# Reading the interface of a minibinder

The target is a 3-keto-disaccharide hydrolase domain-containing protein from unclassified Planctomycetota, possibly just one domain of it. Its binding site spans strands and loops, mixing charged and aromatic side chains with exposed backbone.

Target sequence: MPKDFSNQLTGKGSLGEWEVIKDDTAPSIPNVIAQTSQEYFGYHFSMAVNEKEIYDDFELAVKFKGVKGREDQGGGPVWRYQDADNYYIARANPLENNFRVYKVVNGNRLQMDSARLNVNGNEWHTIKIIARKVQIQCFYDGQPCLDVSDGTFQKGKIGLWTKADAVTYFDDLEVRPIE

Starting binder, 94 residues: QYIEFGLDKEEFGLDSDLYDQLEYLAYLFDKLSEKDPTPEEIEKFENALENFKELAAEKGYEQVKKYLKKFKDDEDLKKFLEYLDDNGVLEIFQ

Predicted starting complex, target first:
Amino acid sequence: MPKDFSNQLTGKGSLGEWEVIKDDTAPSIPNVIAQTSQEYFGYHFSMAVNEKEIYDDFELAVKFKGVKGREDQGGGPVWRYQDADNYYIARANPLENNFRVYKVVNGNRLQMDSARLNVNGNEWHTIKIIARKVQIQCFYDGQPCLDVSDGTFQKGKIGLWTKADAVTYFDDLEVRPIE
Amino acid sequence: QYIEFGLDKEEFGLDSDLYDQLEYLAYLFDKLSEKDPTPEEIEKFENALENFKELAAEKGYEQVKKYLKKFKDDEDLKKFLEYLDDNGVLEIFQ
Repeated sequence: MPKDFSNQLTGKGSLGEWEVIKDDTAPSIPNVIAQTSQEYFGYHFSMAVNEKEIYDDFELAVKFKGVKGREDQGGGPVWRYQDADNYYIARANPLENNFRVYKVVNGNRLQMDSARLNVNGNEWHTIKIIARKVQIQCFYDGQPCLDVSDGTFQKGKIGLWTKADAVTYFDDLEVRPIE
Repeated sequence: QYIEFGLDKEEFGLDSDLYDQLEYLAYLFDKLSEKDPTPEEIEKFENALENFKELAAEKGYEQVKKYLKKFKDDEDLKKFLEYLDDNGVLEIFQ
């Protein structure tokens, strides 16, 4: 586990394998945070959650590389995390070529919006979230893609998220509070 | 132990969010069958069932029906599939 992160799981199966590893392609060479487990179960969301701070309104950004996975690829950031059954996520998926924002409420993952776009596997991409009260704006590689209004969660922790057997590298996780 | 479906959902044109909701519904069903459920557990299942029905009707009722018919002789899924059939959620048995 990366320092100050806890290993969390929504749904079925075992906790994921979150490690700091070296990748010569990293945006900030050489270290990346990687989820490397390929254990498969239906309805299985692996997370690394930062335990140091709580955030309400912010800009949150992370870079990711979707390395492999048969059932799923890709991932993205978690925000306003309450527990493993209650949080927001946005994720980009190289297998499906979409970018989606969801809320997980009492363990049930509910899609709030979706954009169809090319997501190239084995390449670095950036997801950015701007959260101001109920407004949530999601950006993919600098382009505004999703804009939703939701008041379910007001503050919480941040983290990283993968689904099923997706092996995903993350780098440059940054959060900047907004007033 | 968990109720699990196969990994061939794409062969049936099954939307991934619909598949995930099916897996979630099966997961909750299995937990309700283990012991006397609390009112909260029942409500959780009922909300998941309504969401699944709405999503299936909108995006893939026939696809998920064909997919689940693949498992009609699966002893591990029997109770769940019978529930879906008996409650008019999907027509799985003929």

All structures and binding effects here are computational predictions, with no experimental measurements behind them. Each candidate mutates the working design, the best binder so far, and is compared with it. Mutated residues always belong to the binder, and the partners they touch belong to the target.

## 1. Ser16 and Gln21

In helix 1, Ser16 hydrogen-bonds to Glu96, and Gln21 to Asn108 and the Arg109 backbone. With arginine in place of Ser16 and tyrosine in place of Gln21, is the candidate predicted to bind more tightly?

No, predicted binding is weaker, and the working design stays. Arg16 reaches the Glu71 backbone, while Tyr21 only rests against Asn108. Losing the original hydrogen bonds may be the cost, though the mutations cannot be judged separately.

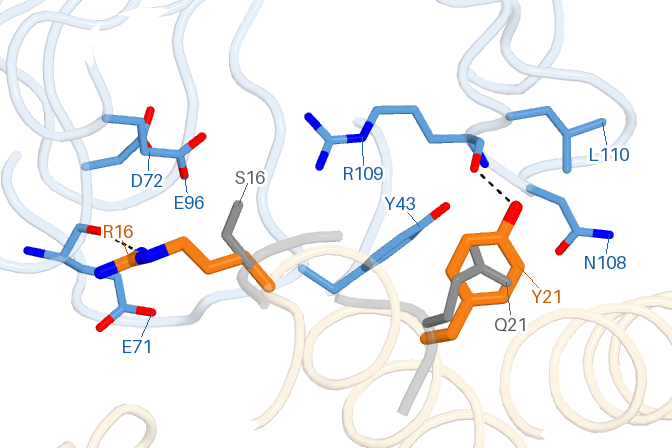
Arginine in place of Ser16 and tyrosine in place of Gln21 near target Glu71, Glu96 and Asn108, with old side chains gray, new ones orange and target residues blue. In every panel, a dashed line is a polar contact in that particular model; only those that persist from model to model count as bonds in the text.

## 2. Ala48

Ala48, in helix 2, grazes Asn108. Is predicted binding worse or better with serine in its place?

Neither; it is about the same, and the mutation is not kept. Ser48 also just brushes Asn108, so the added hydroxyl seems to find little use.

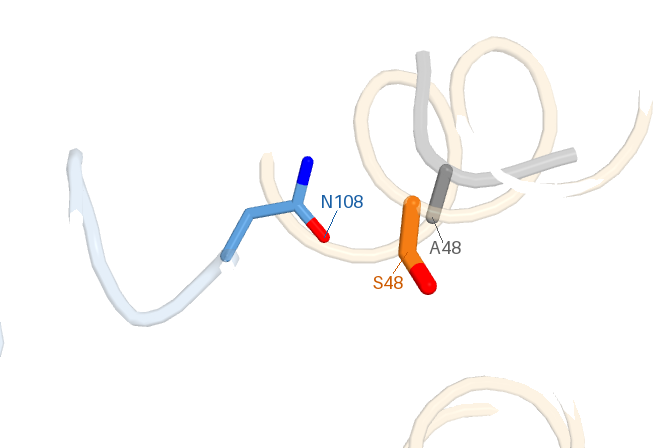
Serine in place of Ala48, with target Asn108.

## 3. Glu23

Glu23, in helix 1, forms a salt bridge with Lys12 and lies against Gly42. Does serine in its place make predicted binding stronger or weaker?

Stronger, and this becomes the working design. Ser23 gives up the salt bridge but stays against Gly42. Elsewhere, binder Asp15 pairs with target Arg100, and binder Asp20 bonds to the target's Tyr43 backbone. A smaller side chain may let the helix settle better.

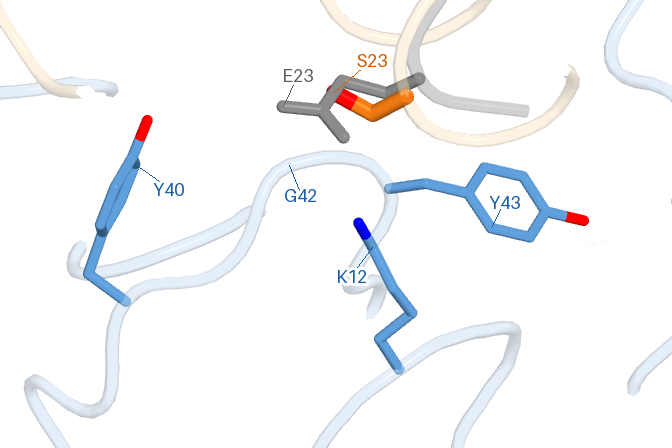
Serine in place of Glu23, with target Lys12 and Gly42.

## 4. Leu7 and Asn47

Leu7, in the opening loop, rests on Tyr40 and Glu71; Asn47, in helix 2, bonds through its backbone to Asn108. Does the model favor tighter binding with methionine in place of Leu7 and isoleucine in place of Asn47?

No, it predicts weaker binding, so both are dropped. Met7 retains only Tyr40, and Ile47 hardly meets Asn108. Binder Asn51 also loses its bond to the target's Arg109 backbone, suggesting that helix 2 sits less well.

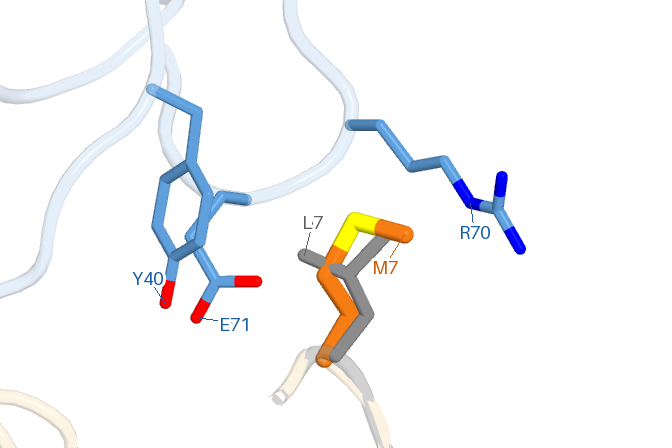
Methionine in place of Leu7, with target Tyr40 and Glu71.

## 5. Tyr2 and Tyr24

Loop residue Tyr2 covers Lys12, Gly13 and Phe41. Tyr24, in helix 1, lies against Tyr43, Gly107 and Asn108 and bonds to the Asn106 backbone. Is modelled binding worse or better with glutamate in place of Tyr2 and tryptophan in place of Tyr24?

Worse, and neither is kept. Glu2 retains Lys12 and a bond to the Gly13 backbone but leaves Phe41. Trp24 touches Gly11 and Tyr43 and bonds to Asn108 instead of Asn106. Either disturbed aromatic contact could be responsible.

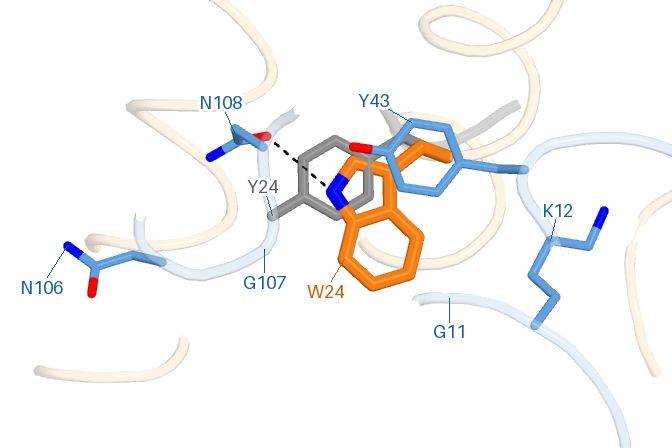
Tryptophan in place of Tyr24, with target Gly11, Tyr43, Asn106 and Asn108.

## 6. Ile3 and Lys9

In the opening loop, Ile3 bonds through its backbone to Lys12, and Lys9 pairs with Glu71. Is binding expected to be stronger or weaker with valine in place of Ile3 and arginine in place of Lys9?

Neither; it is predicted to be about equal, so the working design stands. Val3 keeps the backbone bond, and Arg9 pairs with Glu96 as well as Glu71. Both mutations preserve the original chemistry, which may explain the tie.

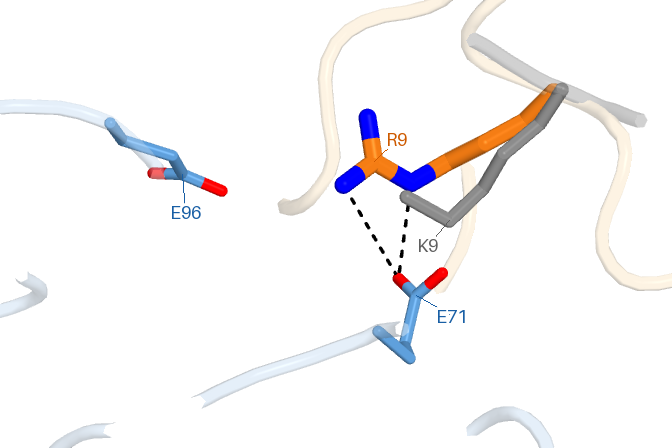
Arginine in place of Lys9, with target Glu71 and Glu96.

## 7. Asp15 and Asp20

Loop residue Asp15 pairs with Arg100. Asp20, in helix 1, pairs with Arg109 and Lys163 and bonds to the Tyr43 backbone. Is predicted binding tighter with alanine in place of Asp15 and arginine in place of Asp20?

No, it is far weaker, and the candidate is discarded. The binder adopts a different pose, with Ala15 on Pro144 and Arg20 paired with Asp113. Removing acids and adding a positive charge probably makes the original basic patch inhospitable.

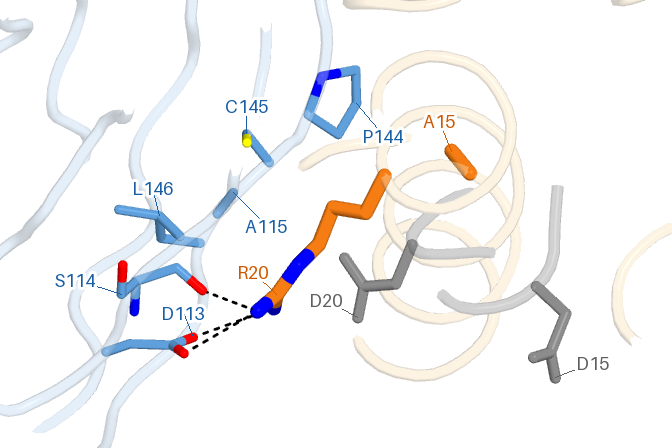
Alanine in place of Asp15 and arginine in place of Asp20 near target Asp113, Ser114 and Pro144, with the old binder laid onto the new pose.

## 8. Glu4

Loop residue Glu4 pairs with Lys12, rests on Phe41 and bonds to the Gly42 backbone. Is computed binding worse or better with lysine in its place?

Worse, so Glu4 stays. Lys4 finds no lasting partner, and binder Tyr2 slips off target Gly13 and Phe41. Repulsion from target Lys12 plausibly loosens the loop.

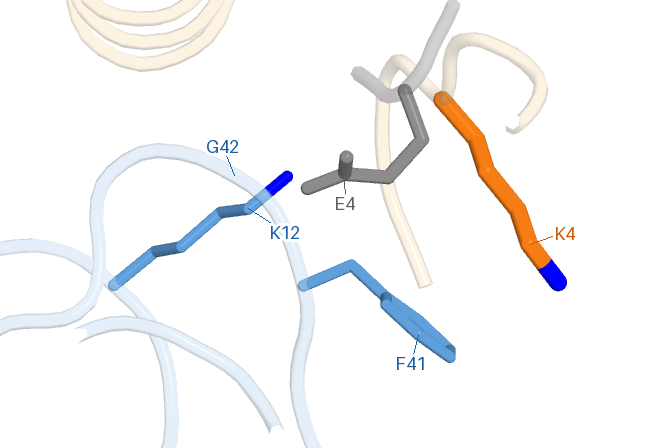
Lysine in place of Glu4, with target Lys12, Phe41 and Gly42.

## 9. Ser16 and Asp17

In helix 1, Ser16 bonds to Glu96, while Asp17 pairs with Arg100 and Arg109 and bonds to Tyr102. Do alanine in place of Ser16 and glutamate in place of Asp17 make predicted binding stronger or weaker?

Much weaker, and both are rejected. Ala16 cannot make the side-chain hydrogen bond. Glu17 keeps the same partners, but binder Asp15 loses target Arg100. The missing hydroxyl, the longer acid or both may upset this closely fitted network.

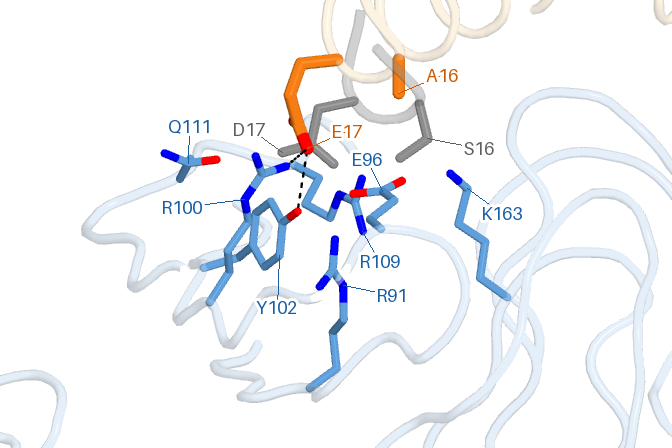
Alanine in place of Ser16 and glutamate in place of Asp17, with target Glu96, Arg100, Tyr102 and Arg109.

## 10. Gln21 and Asn47

Gln21 and the Asn47 backbone bond to Asn108 from different helices. Is tighter binding predicted with leucine in place of Gln21 and phenylalanine in place of Asn47?

No, weaker binding is predicted, and the working design remains. Leu21 skims Tyr43 and Asn108, while Phe47 lies against Val105 and Asn108. Binder Asn51 again loses its bond to target Arg109. Nonpolar contact seems a poor substitute for these hydrogen bonds.

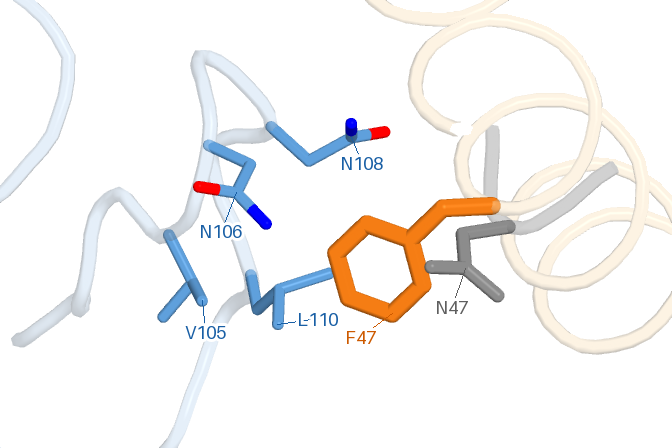
Phenylalanine in place of Asn47, with target Val105 and Asn108.

## 11. Tyr24

Tyr24 sets its ring against Tyr43, Gly107 and Asn108 and bonds to the Asn106 backbone. Is predicted binding worse or better with phenylalanine in its place?

Worse, so tyrosine stays. Phe24 keeps the ring contacts but loses the hydrogen bond. Since only the hydroxyl is removed, that group probably helps anchor the helix.

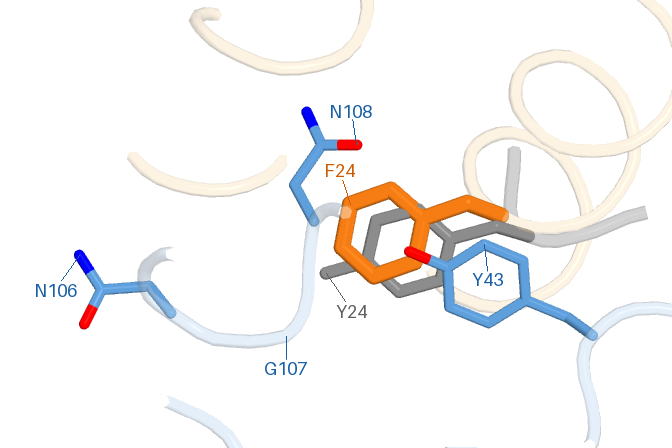
Phenylalanine in place of Tyr24, with target Tyr43, Asn106, Gly107 and Asn108.

## 12. Glu10

Loop residue Glu10 makes only glancing contact with Arg70. Does arginine in its place make modelled binding stronger or weaker?

Stronger, and the mutation joins Ser23 in the working design. Arg10 bonds to the Arg70 backbone. Although both residues are positive, a long hydrogen-bond donor can reach a backbone carbonyl, which may explain the gain.

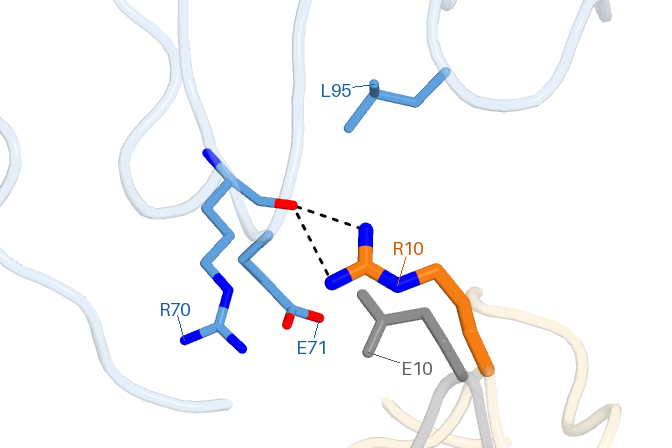
Arginine in place of Glu10, with target Arg70, Glu71 and Leu95.

## 13. Asn47 and Lys59

In helix 2, Asn47 now only brushes Asn108, while Lys59 bonds to Gln111 but sits near the like charge of Arg100. Is predicted binding tighter with aspartate in place of Asn47 and tyrosine in place of Lys59?

Yes, it is tighter, and both are carried forward. Asp47 restores the backbone bond to Asn108. Tyr59 bonds to Arg100 and Gln111 and rests on the latter, while binder Asp17 gains a salt bridge with target Arg91. Relief of repulsion is a plausible reason, but neither mutation is tested alone.

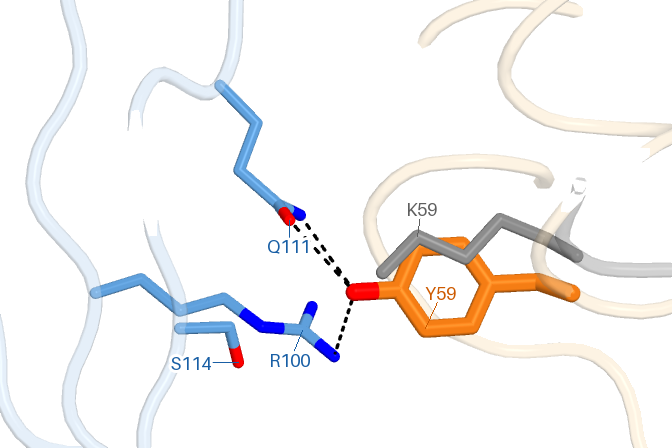
Tyrosine in place of Lys59, with target Arg100 and Gln111.

## 14. Asn51

Asn51, in helix 2, bonds to the Arg109 backbone and lies against Leu110. Is computed binding worse or better with phenylalanine in its place?

Far worse, so Asn51 stays. Phe51 contacts Asn108 and Leu110, but its ring cannot supply the hydrogen bond, probably an important anchor.

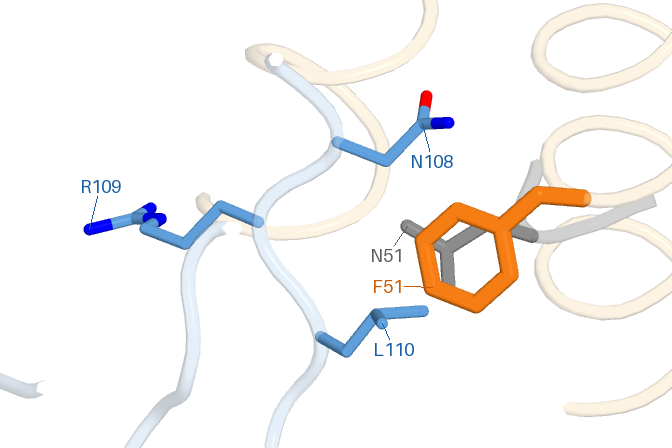
Phenylalanine in place of Asn51, with target Asn108, Arg109 and Leu110.

## 15. Asn51 again

Starting from the same contacts with Arg109 and Leu110, does arginine in place of Asn51 make predicted binding stronger or weaker?

Much weaker, and it is not kept. Arg51 retains Leu110 but bonds to the Gln111 backbone instead, and binder Asp47 loses its bond to target Asn108. Both replacements are larger and forfeit the Arg109 bond, suggesting that reach matters as well as polarity.

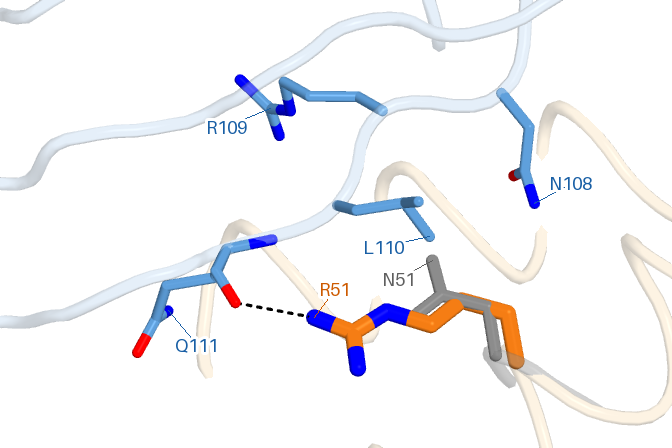
Arginine in place of Asn51, with target Arg109, Leu110 and Gln111.

## The resulting design

Candidate 13 is the best overall, carrying Arg10, Ser23, Asp47 and Tyr59. It is predicted to bind far better than the starting binder, and its interface is modelled with confidence.

Final sequence: QYIEFGLDKREFGLDSDLYDQLSYLAYLFDKLSEKDPTPEEIEKFEDALENFKELAAEYGYEQVKKYLKKFKDDEDLKKFLEYLDDNGVLEIFQ

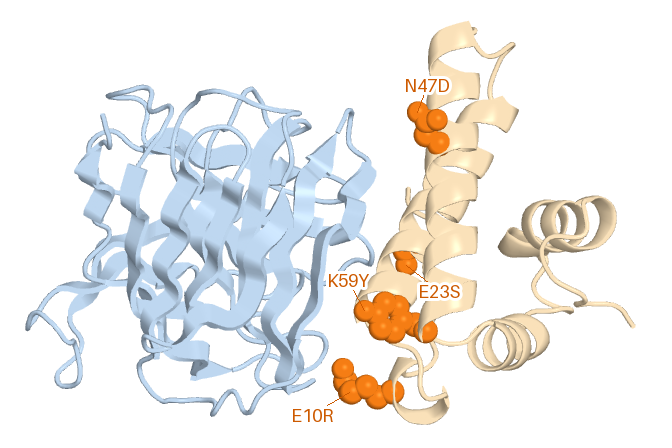
The final complex, with the target pale blue, the binder pale orange and side chains that differ from the start as orange spheres.

## What this target wants

The predictions favor acids facing the target's basic residues: binder Glu4 at Lys12, and binder Asp15, Asp17 and Asp20 along Arg91, Arg100, Arg109 and Lys163. They also favor well-placed hydrogen bonds, from binder Asn51 to the target's Arg109 backbone, binder Tyr24 to the backbone around Asn106 and Gly107, and binder Arg10 to the Arg70 backbone. A small serine suits binder position 23.

Support for binder Tyr2, Ser16, Gln21, Asp47 and Tyr59 comes from paired mutations and is less certain, as it is for the individual aspartates at 15, 17 and 20. It points to an aromatic ring on target Phe41 and polar partners for target Glu96, Asn108 and Gln111.

The predictions argue against reversing the charge of binder Glu4 or Asp20, enlarging Asn51, removing the Tyr24 hydroxyl, or trading hydrogen bonds near target Asn108 for nonpolar bulk.